Engineer: The target is a GxxExxY protein, with this sequence: MDSTSRSYEPIPEKVEKTASLVIDAAYAVHTGRGPGLLESVYEGLSYELMKKGAIVECQVMLPIFYDNIRLKSSLRIDLLVNQCLIVIKSIEAILPVHVAQVLTYLKLSGCRLALLINFNTTSLNNGVKRIIL

The starting design is a 92-residue minibinder: EFNFDFDSDEYYVDPNAISPKSRKIFIKAIAKQLGISEEELISKVINDAKKNLSPEQFEIIERKLKEPEAGANVFLLLLGEWATENVLKKLQ

A model of the two together, with the target as the first chain:
């Protein structure tokens, strides 16, 4: 069997449905507001997700541990919906450091799926990265 | 062989392939992004950890950093924390 057809354990169906809801909500925000201030995007996305019946956790503090060693800093997750991490950007381009940040979030949270969404695009399709650990 | 394509719409990182190779890929990409050498980036990350930990805690981290698989994993977590505090917060 071709090893490139699937290189990871499947993401649970409930988490995949959550990711689809997030993408739909992101389209609604992007279409309705266009590129704008990050705070407005954050509020709009939370609102659209709640309308769809999702339980949205905002600004989730994630302490950093290495083998029970607590670092001074904590990471802050923008939105967390049913084990789908949502990282929101309004930037010129998604860069390697942003991907590294999201991988760290996944590693520390125990979640396997994140959506990195850059709203500063003319087409939202070009601003969505799906990151799986 | 692990190969991370930063232009992809989807990124999969095999947990078992978090390795010296994965670390090297991220160090190279981030150093290029910041306009500094790979050695300077590594030094900044390690020095930040040393400042933020007790000597006893840093000794544990330093020993882990010498292990091939565990060391790569620990370094990527330290890199993520350092980047968040020193790069991403400044970029907003």
């Amino acid at each position: 069997m071709d090893s490139t057809s699937r290189s990871y354990e499947p993401i649970p169906e409930k988490v995949e449905k959550t990711a689809s809801l997030v993408i739909d909500a992101a389209y609604a925000v992007h279409t309705g507001r266009g590129p704008g201030l990050l705070e407005s995007v954050y509020e709009g996305l939370s609102y659209e997700l709640m309308k769809k019946g999702a339980i949205v956790e905002c600004q989730v503090m994630l302490p950093i541990f290495y083998d029970n060693i607590r670092l001074k800093s904590s990471l802050r997750i923008d939105l967390l919906v049913n084990q789908c991490l949502i990282v929101i950007k309004s930037i010129e381009a998604i860069l390697p450091v942003h991907v590294a940040q999201v991988l760290t979030y996944l590693k520390l949270s125990g979640c396997r799926l994140a959506l990195l969404i850059n709203f500063n695009t003319t087409s939202l399709n070009n601003g969505v990265k799906r990151i799986i650990l | 062989e692990f190969n991370f394509d930063f232009d992809s719409d989807e990124y999969y990182v095999d947990p078992n392939a978090i390795s010296p190779k994965s670390r090297k890929i991220f160090i190279k990409a981030i150093a290029k992004q910041l306009g500094i050498s790979e050695e300077e980036l590594i030094s900044k990350v390690i020095n930040d950890a040393k400042k933020n930990l007790s000597p006893e805690q840093f000794e544990i981290i330093e020993r882990k950093l010498k292990e091939p698989e565990a060391g790569a994993n620990v370094f990527l977590l330290l890199l993520g924390e350092w980047a968040t505090e020193n790069v991403l917060k400044k970029l907003q």

What does the site look like?

Analyst: The structures and binding effects here are all computed, so they are plausible estimates rather than measurements. The binder's strand, residues 10 to 13, pairs with the target's strand around Arg130 and Ile132. Its first helix and opening loop cover a nonpolar patch formed by the target's Pro96, Val97, Val99, Ala100 and Leu103. Its other helices meet the target's loop from Ile64 to Ser73, and the fourth also runs along the target's helix from Val97 to Leu108.

Engineer: With the starting design as the parent sequence, what does Val13Phe+Ser22Thr do?

Analyst: Predicted binding is stronger, and both edits are kept. On the binder's strand, Val13 touches the target's Leu103 and Leu133 and pairs with the backbone of Ile132. Phenylalanine preserves all that and also reaches Ile131. Binder residue 22, in the first helix, has no steady target contact in either form. Elsewhere, binder Phe4 leaves target Val99, and binder Asp9 loses its salt bridge to target Lys129. The ring plausibly fills the nonpolar space better, but neither edit is tested alone.

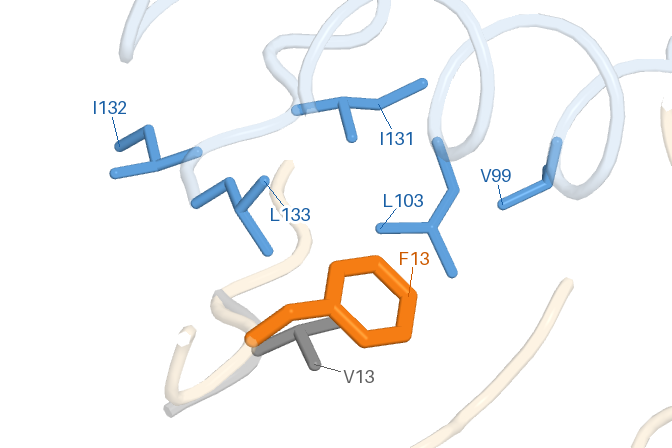
Val13Phe is shown with the old side chain in gray, the new one in orange, and target Val99, Leu103, Ile131, Ile132 and Leu133 in blue. Here and below, any dashes link polar atoms that lie close in one sampled model; some don't hold up in repeat predictions, and the text doesn't count them.

Engineer: What about Leu88Ile, in the fourth helix?

Analyst: Computed binding goes up, so it joins the parent sequence. Both side chains rest against the target's Val97, His98 and Gln101. Nearby, binder Ala83 now meets target Val97 and binder Thr84 hydrogen-bonds to target Gln101, while binder Glu85 no longer sits against target Ser73. Branching closer to the backbone may let this end of the helix settle more snugly.

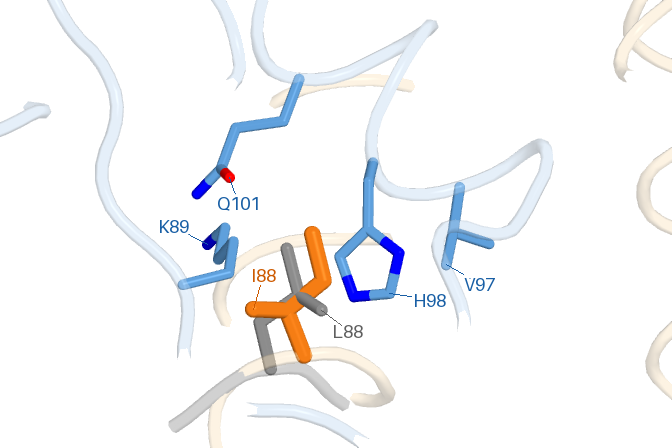
Leu88Ile is shown with target Lys89, Val97, His98 and Gln101.

Engineer: And Asn73Tyr, earlier in that helix?

Analyst: This design is expected to be a much weaker binder, and Asn73 stays. Asparagine lies against the target's Lys107 and hydrogen-bonds to it. Tyrosine still touches Lys107 and adds target Tyr66, but the hydrogen bond is gone. A compact polar partner seems to suit the lysine better than a bulky ring.

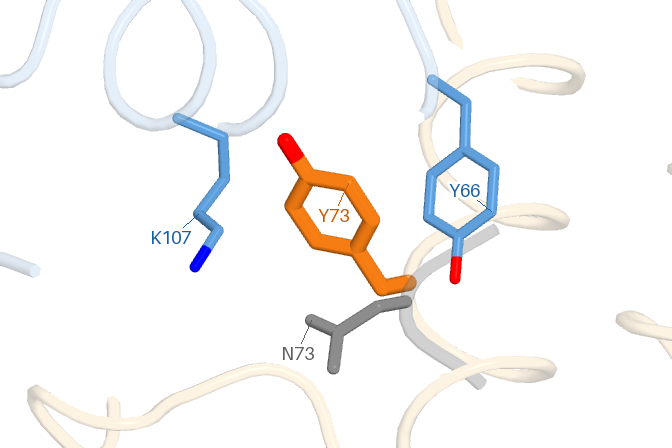
Asn73Tyr appears beside target Tyr66 and Lys107.

Engineer: How does Gln57Leu fare, in the third helix?

Analyst: Predicted binding is reduced, so the edit is dropped. Either residue contacts Ile69 in the target's loop, but with leucine the binder's Ile61 loses its own contact with Ile69. The added hydrophobicity may come at the cost of a neighbour's fit.

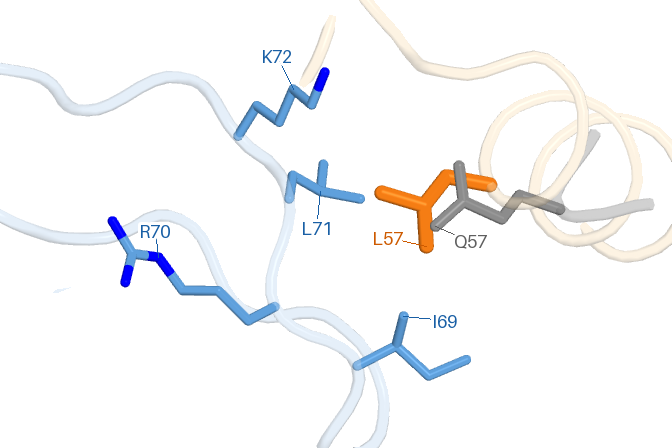
Gln57Leu is shown with target Ile69, Arg70, Leu71 and Lys72.

Engineer: What happens with Asp9Asn, just before the binder's strand?

Analyst: Predicted binding is essentially unchanged, and the parent sequence keeps Asp9. Both residues form a backbone hydrogen bond with the target's Arg130, which probably explains why the side chain's charge matters little. A contact that binder Phe13 now makes with target Val99 disappears at no evident cost.

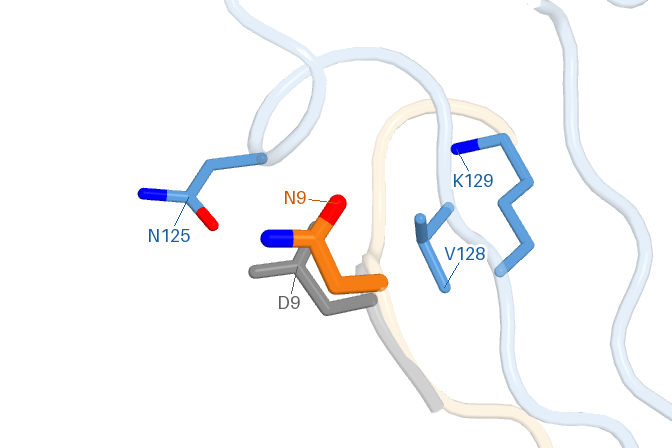
Asp9Asn appears near target Asn125, Val128 and Lys129.

Engineer: And Glu10Gln+Phe13Ser, within the strand?

Analyst: Computed binding falls sharply, and neither edit is kept. Binder Glu10 has a salt bridge to target Arg130 and touches Ile132; glutamine trades the bridge for a hydrogen bond and leaves Ile132. Serine at 13 retains the backbone pairing but gives up the ring's contacts with target Val99, Leu103 and Ile131. Both the lost charge pair and the lost nonpolar burial could matter, and this design cannot separate them.

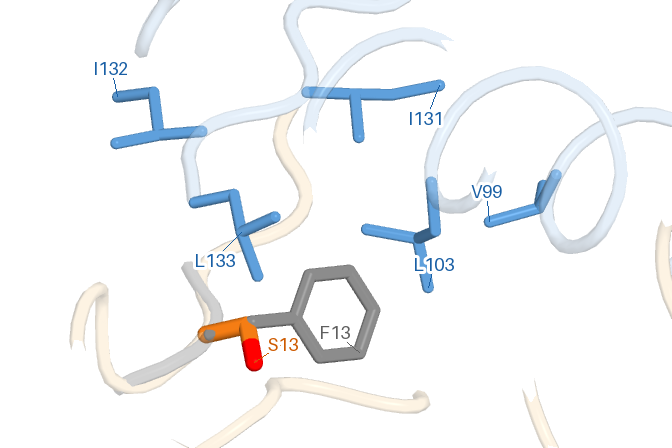
Phe13Ser is shown with target Val99, Leu103, Ile131, Ile132 and Leu133.

Engineer: What does Val74Ile do in the fourth helix?

Analyst: It is predicted to stabilize the complex and is carried forward. Valine only grazes the target's Tyr66, whereas isoleucine, one carbon larger, rests against it. Binder Leu77 gives up its own contact with Tyr66, and binder Asn52 gains hydrogen bonds to the backbone and side chain of target Ser73. The longer reach probably helps seat the target's loop.

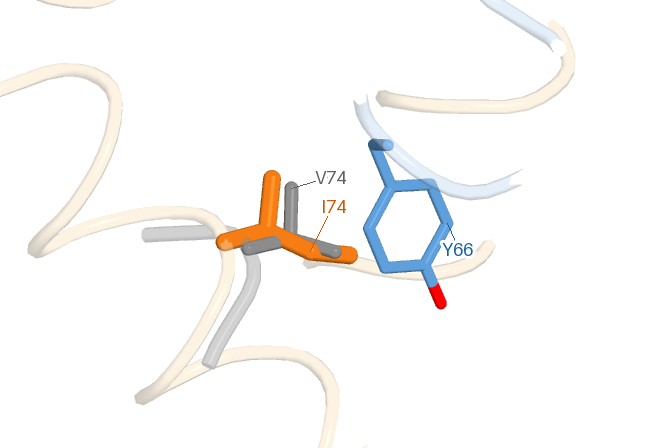
Val74Ile appears next to target Tyr66.

Engineer: How about Gln57Arg+Lys64Leu, both in the third helix?

Analyst: Predicted binding is weaker, so the parent sequence stands. Arginine touches target Ile69 as glutamine does, and leucine touches target Tyr66 as lysine does. Further off, binder Asn52 loses contact with target Leu71 and its hydrogen bonds to the backbones of Lys72 and Ser73. That suggests a disturbed fit along the loop, though neither edit can be singled out.

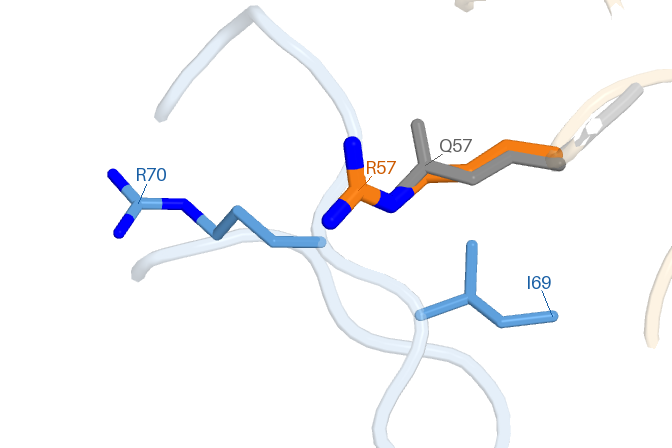
Gln57Arg is shown with target Ile69 and Arg70.

Engineer: What comes of Phe26Ile, in the first helix?

Analyst: Computed binding goes down, and Phe26 is retained. Its ring covers the target's Val99, Ala100 and Leu103, while isoleucine merely brushes the last two. Other contacts rearrange: binder Leu76 meets target Leu103, for example, and binder Asp7 loses a backbone hydrogen bond to target Lys129. Isoleucine appears too short to span this patch.

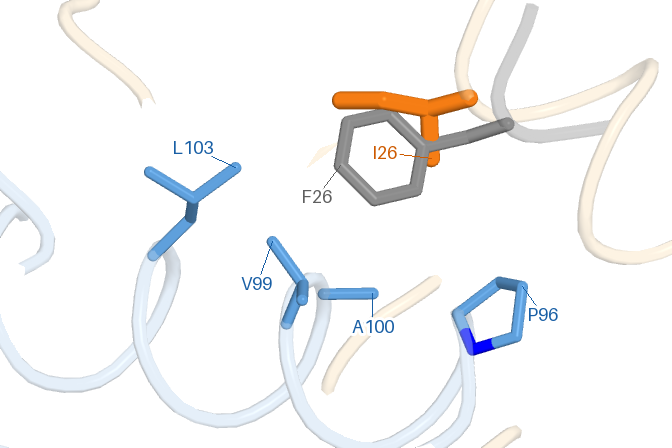
Phe26Ile is shown facing target Pro96, Val99, Ala100 and Leu103.

Engineer: And Asp9Asn+Arg23Ser?

Analyst: Computed binding stays about level, and neither edit is adopted. Binder residue 9 again keeps its backbone hydrogen bond to target Arg130. Residue 23, in the binder's first helix, has no lasting target contact as arginine or serine, which fits the lack of effect.

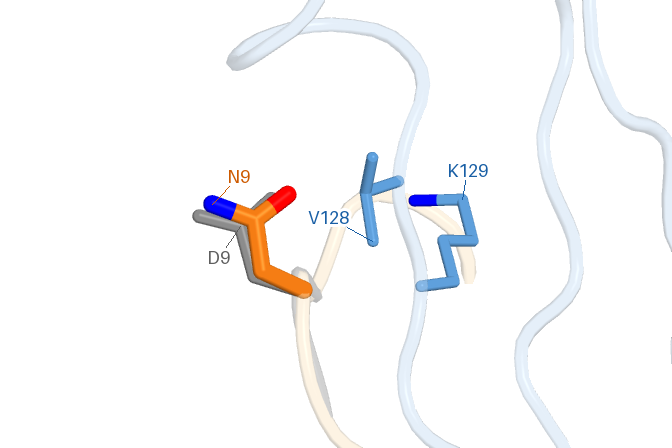
Asp9Asn is shown with target Val128 and Lys129.

Engineer: What about Ile30Gln, further along the first helix?

Analyst: It is predicted to destabilize the complex severely, so Ile30 stays. Isoleucine sits against the target's Pro96 and Val97. With glutamine the binder cannot be placed reliably, so there are no new contacts to interpret. A likely reason is that an amide is costly to bury against nonpolar side chains.

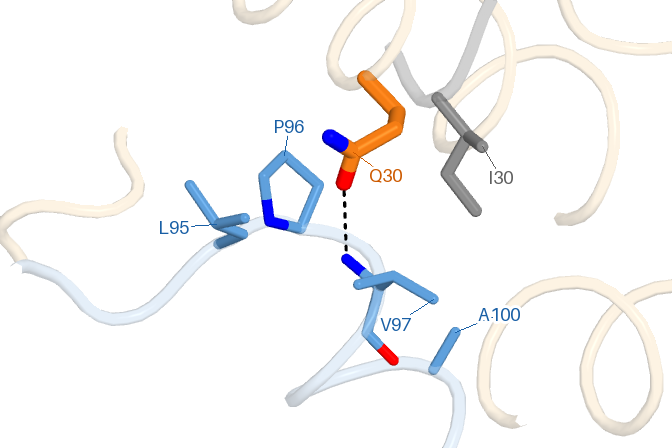
Ile30Gln appears with target Leu95, Pro96, Val97 and Ala100.

Engineer: How does Phe6Glu fare, in the opening loop?

Analyst: Predicted binding is improved, and the edit enters the parent sequence. Phe6 lies on the target's Pro96 and Val99; Glu6 instead makes a backbone hydrogen bond to target Lys129, which binder Asp7 relinquishes. Binder Phe4 takes over Pro96 and Val99, and binder Leu79 reaches target Ala100. The loop seems to rearrange while keeping the patch covered. No salt bridge appears for Glu6, so the gain cannot simply be credited to its charge.

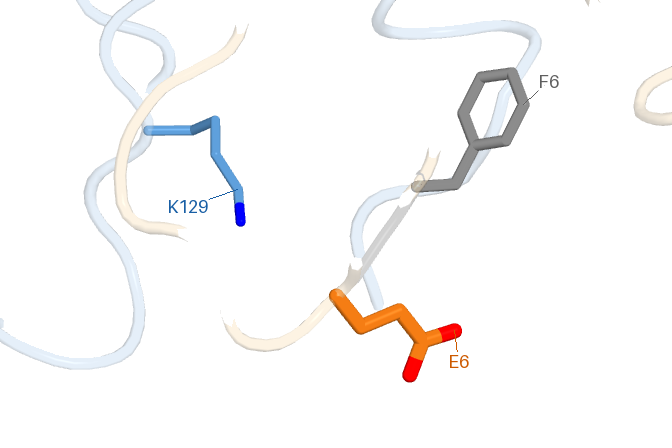
Phe6Glu is shown near target Lys129, with the old binder laid onto the new pose.

Engineer: And Leu77Phe, in the fourth helix?

Analyst: The design is expected to be a weaker binder and is set aside. Leucine contacts the target's Ile64, Lys107 and Leu108, with a backbone hydrogen bond to Thr104. Phenylalanine keeps these and also presses against Phe65, Tyr66 and Thr104. However, binder Tyr11 loses target Ile131, and binder Asn52 loses its hydrogen bonds to target Ser73. The ring may gain local contact by pushing other parts of the interface out of position.

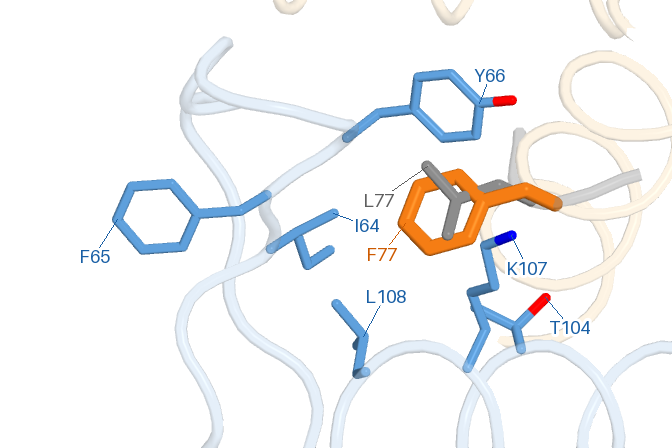
Leu77Phe is shown among target Ile64, Phe65, Tyr66, Thr104, Lys107 and Leu108.

Engineer: What does Asp14Gly do, just after the strand?

Analyst: There is no clear change in predicted binding, so Asp14 remains. Aspartate has no steady contact with the target, and glycine only skims its Ile132 and Leu133. Binder Leu79 slips off target Ala100 with little consequence. This side chain seems to contribute little.

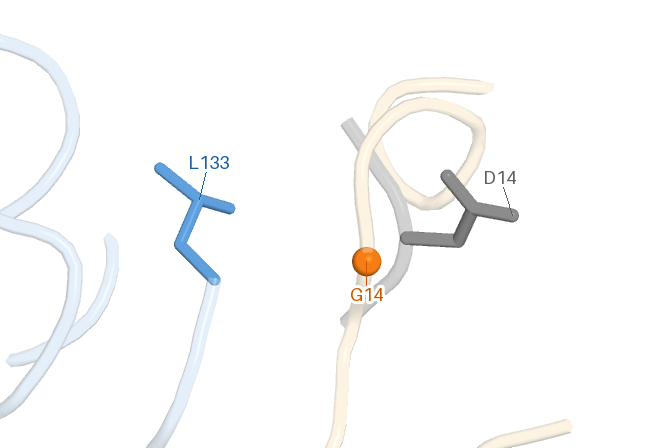
Asp14Gly appears beside target Leu133.

Engineer: What happens with Phe13Tyr?

Analyst: Predicted binding is far weaker, and Phe13 is kept. Both rings touch the target's Val99, Leu103 and Ile131, and the backbone pairing with Ile132 persists, so the local contacts don't explain the drop. Contacts along the target's loop shuffle, with binder Asn52 losing its hydrogen bonds to the backbones of Lys72 and Ser73. One possibility is that the added hydroxyl is poorly tolerated in such nonpolar surroundings.

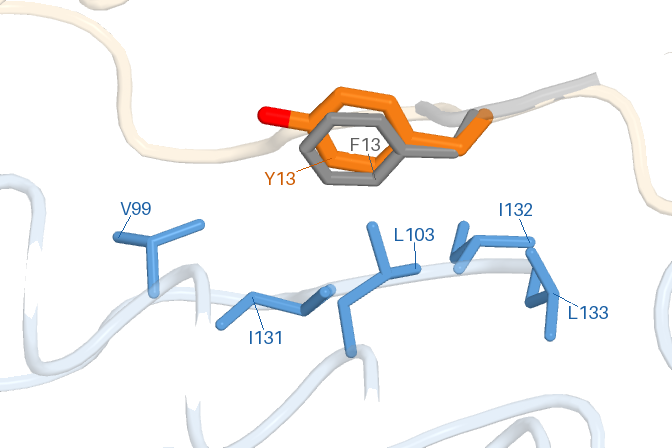
Phe13Tyr is shown with target Val99, Leu103, Ile131, Ile132 and Leu133.

Engineer: How about Ile74Glu?

Analyst: Computed binding drops, so the parent sequence keeps Ile74. Isoleucine rests on target Tyr66, while glutamate makes only glancing contact with Tyr66 and Asp67. Binder Leu78 picks up Tyr66, but binder Asn52 loses its hydrogen bonds to target Lys72 and Ser73. A carboxylate probably covers the ring poorly and may be repelled by Asp67.

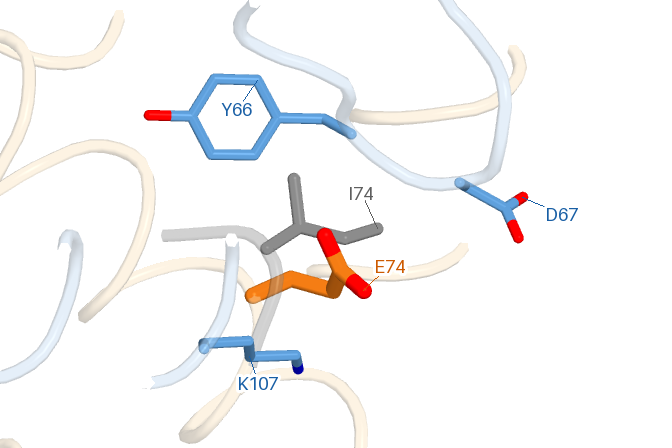
Ile74Glu appears with target Tyr66, Asp67 and Lys107.

Engineer: Which design comes out best overall?

Analyst: The one carrying Phe6Glu+Val13Phe+Ser22Thr+Val74Ile+Leu88Ile. Its predicted binding is much stronger than the starting design's, and its interface is modelled with confidence. Its sequence is: EFNFDEDSDEYYFDPNAISPKTRKIFIKAIAKQLGISEEELISKVINDAKKNLSPEQFEIIERKLKEPEAGANIFLLLLGEWATENVIKKLQ

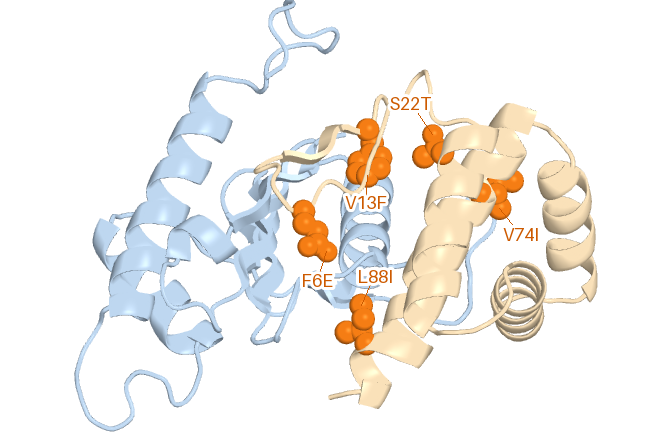
The whole final complex is shown with the target in pale blue, the binder in pale orange, and the side chains that differ from the start as orange spheres.

Engineer: So what does this target want from a binder?

Analyst: The predictions favor a strand paired with the target's Arg130 to Ile132, plus close nonpolar cover from its Pro96 to Leu103. On the binder, that means phenylalanine at 13 and 26 and isoleucine at 30 and 88. Glutamate is favored at 6, with Phe4 covering the patch in its place. Binder Glu10 supplies a salt bridge to target Arg130, though its separate value is untested.

Around the target's loop and helix, they favor binder Ile74 against Tyr66, leucine at 77, glutamine at 57, and binder Asn73 hydrogen-bonded to Lys107. Hydrogen bonds from binder Asn52 to the target's loop are often lost where predicted binding weakens. Binder positions 9, 14 and 23 tolerate the substitutions tried.

The predictions disfavor polar groups at 13 or 30, a negative charge at 74, a smaller side chain at 26, and aromatic bulk at 73 or 77, where touching more of the target comes with lost hydrogen bonds.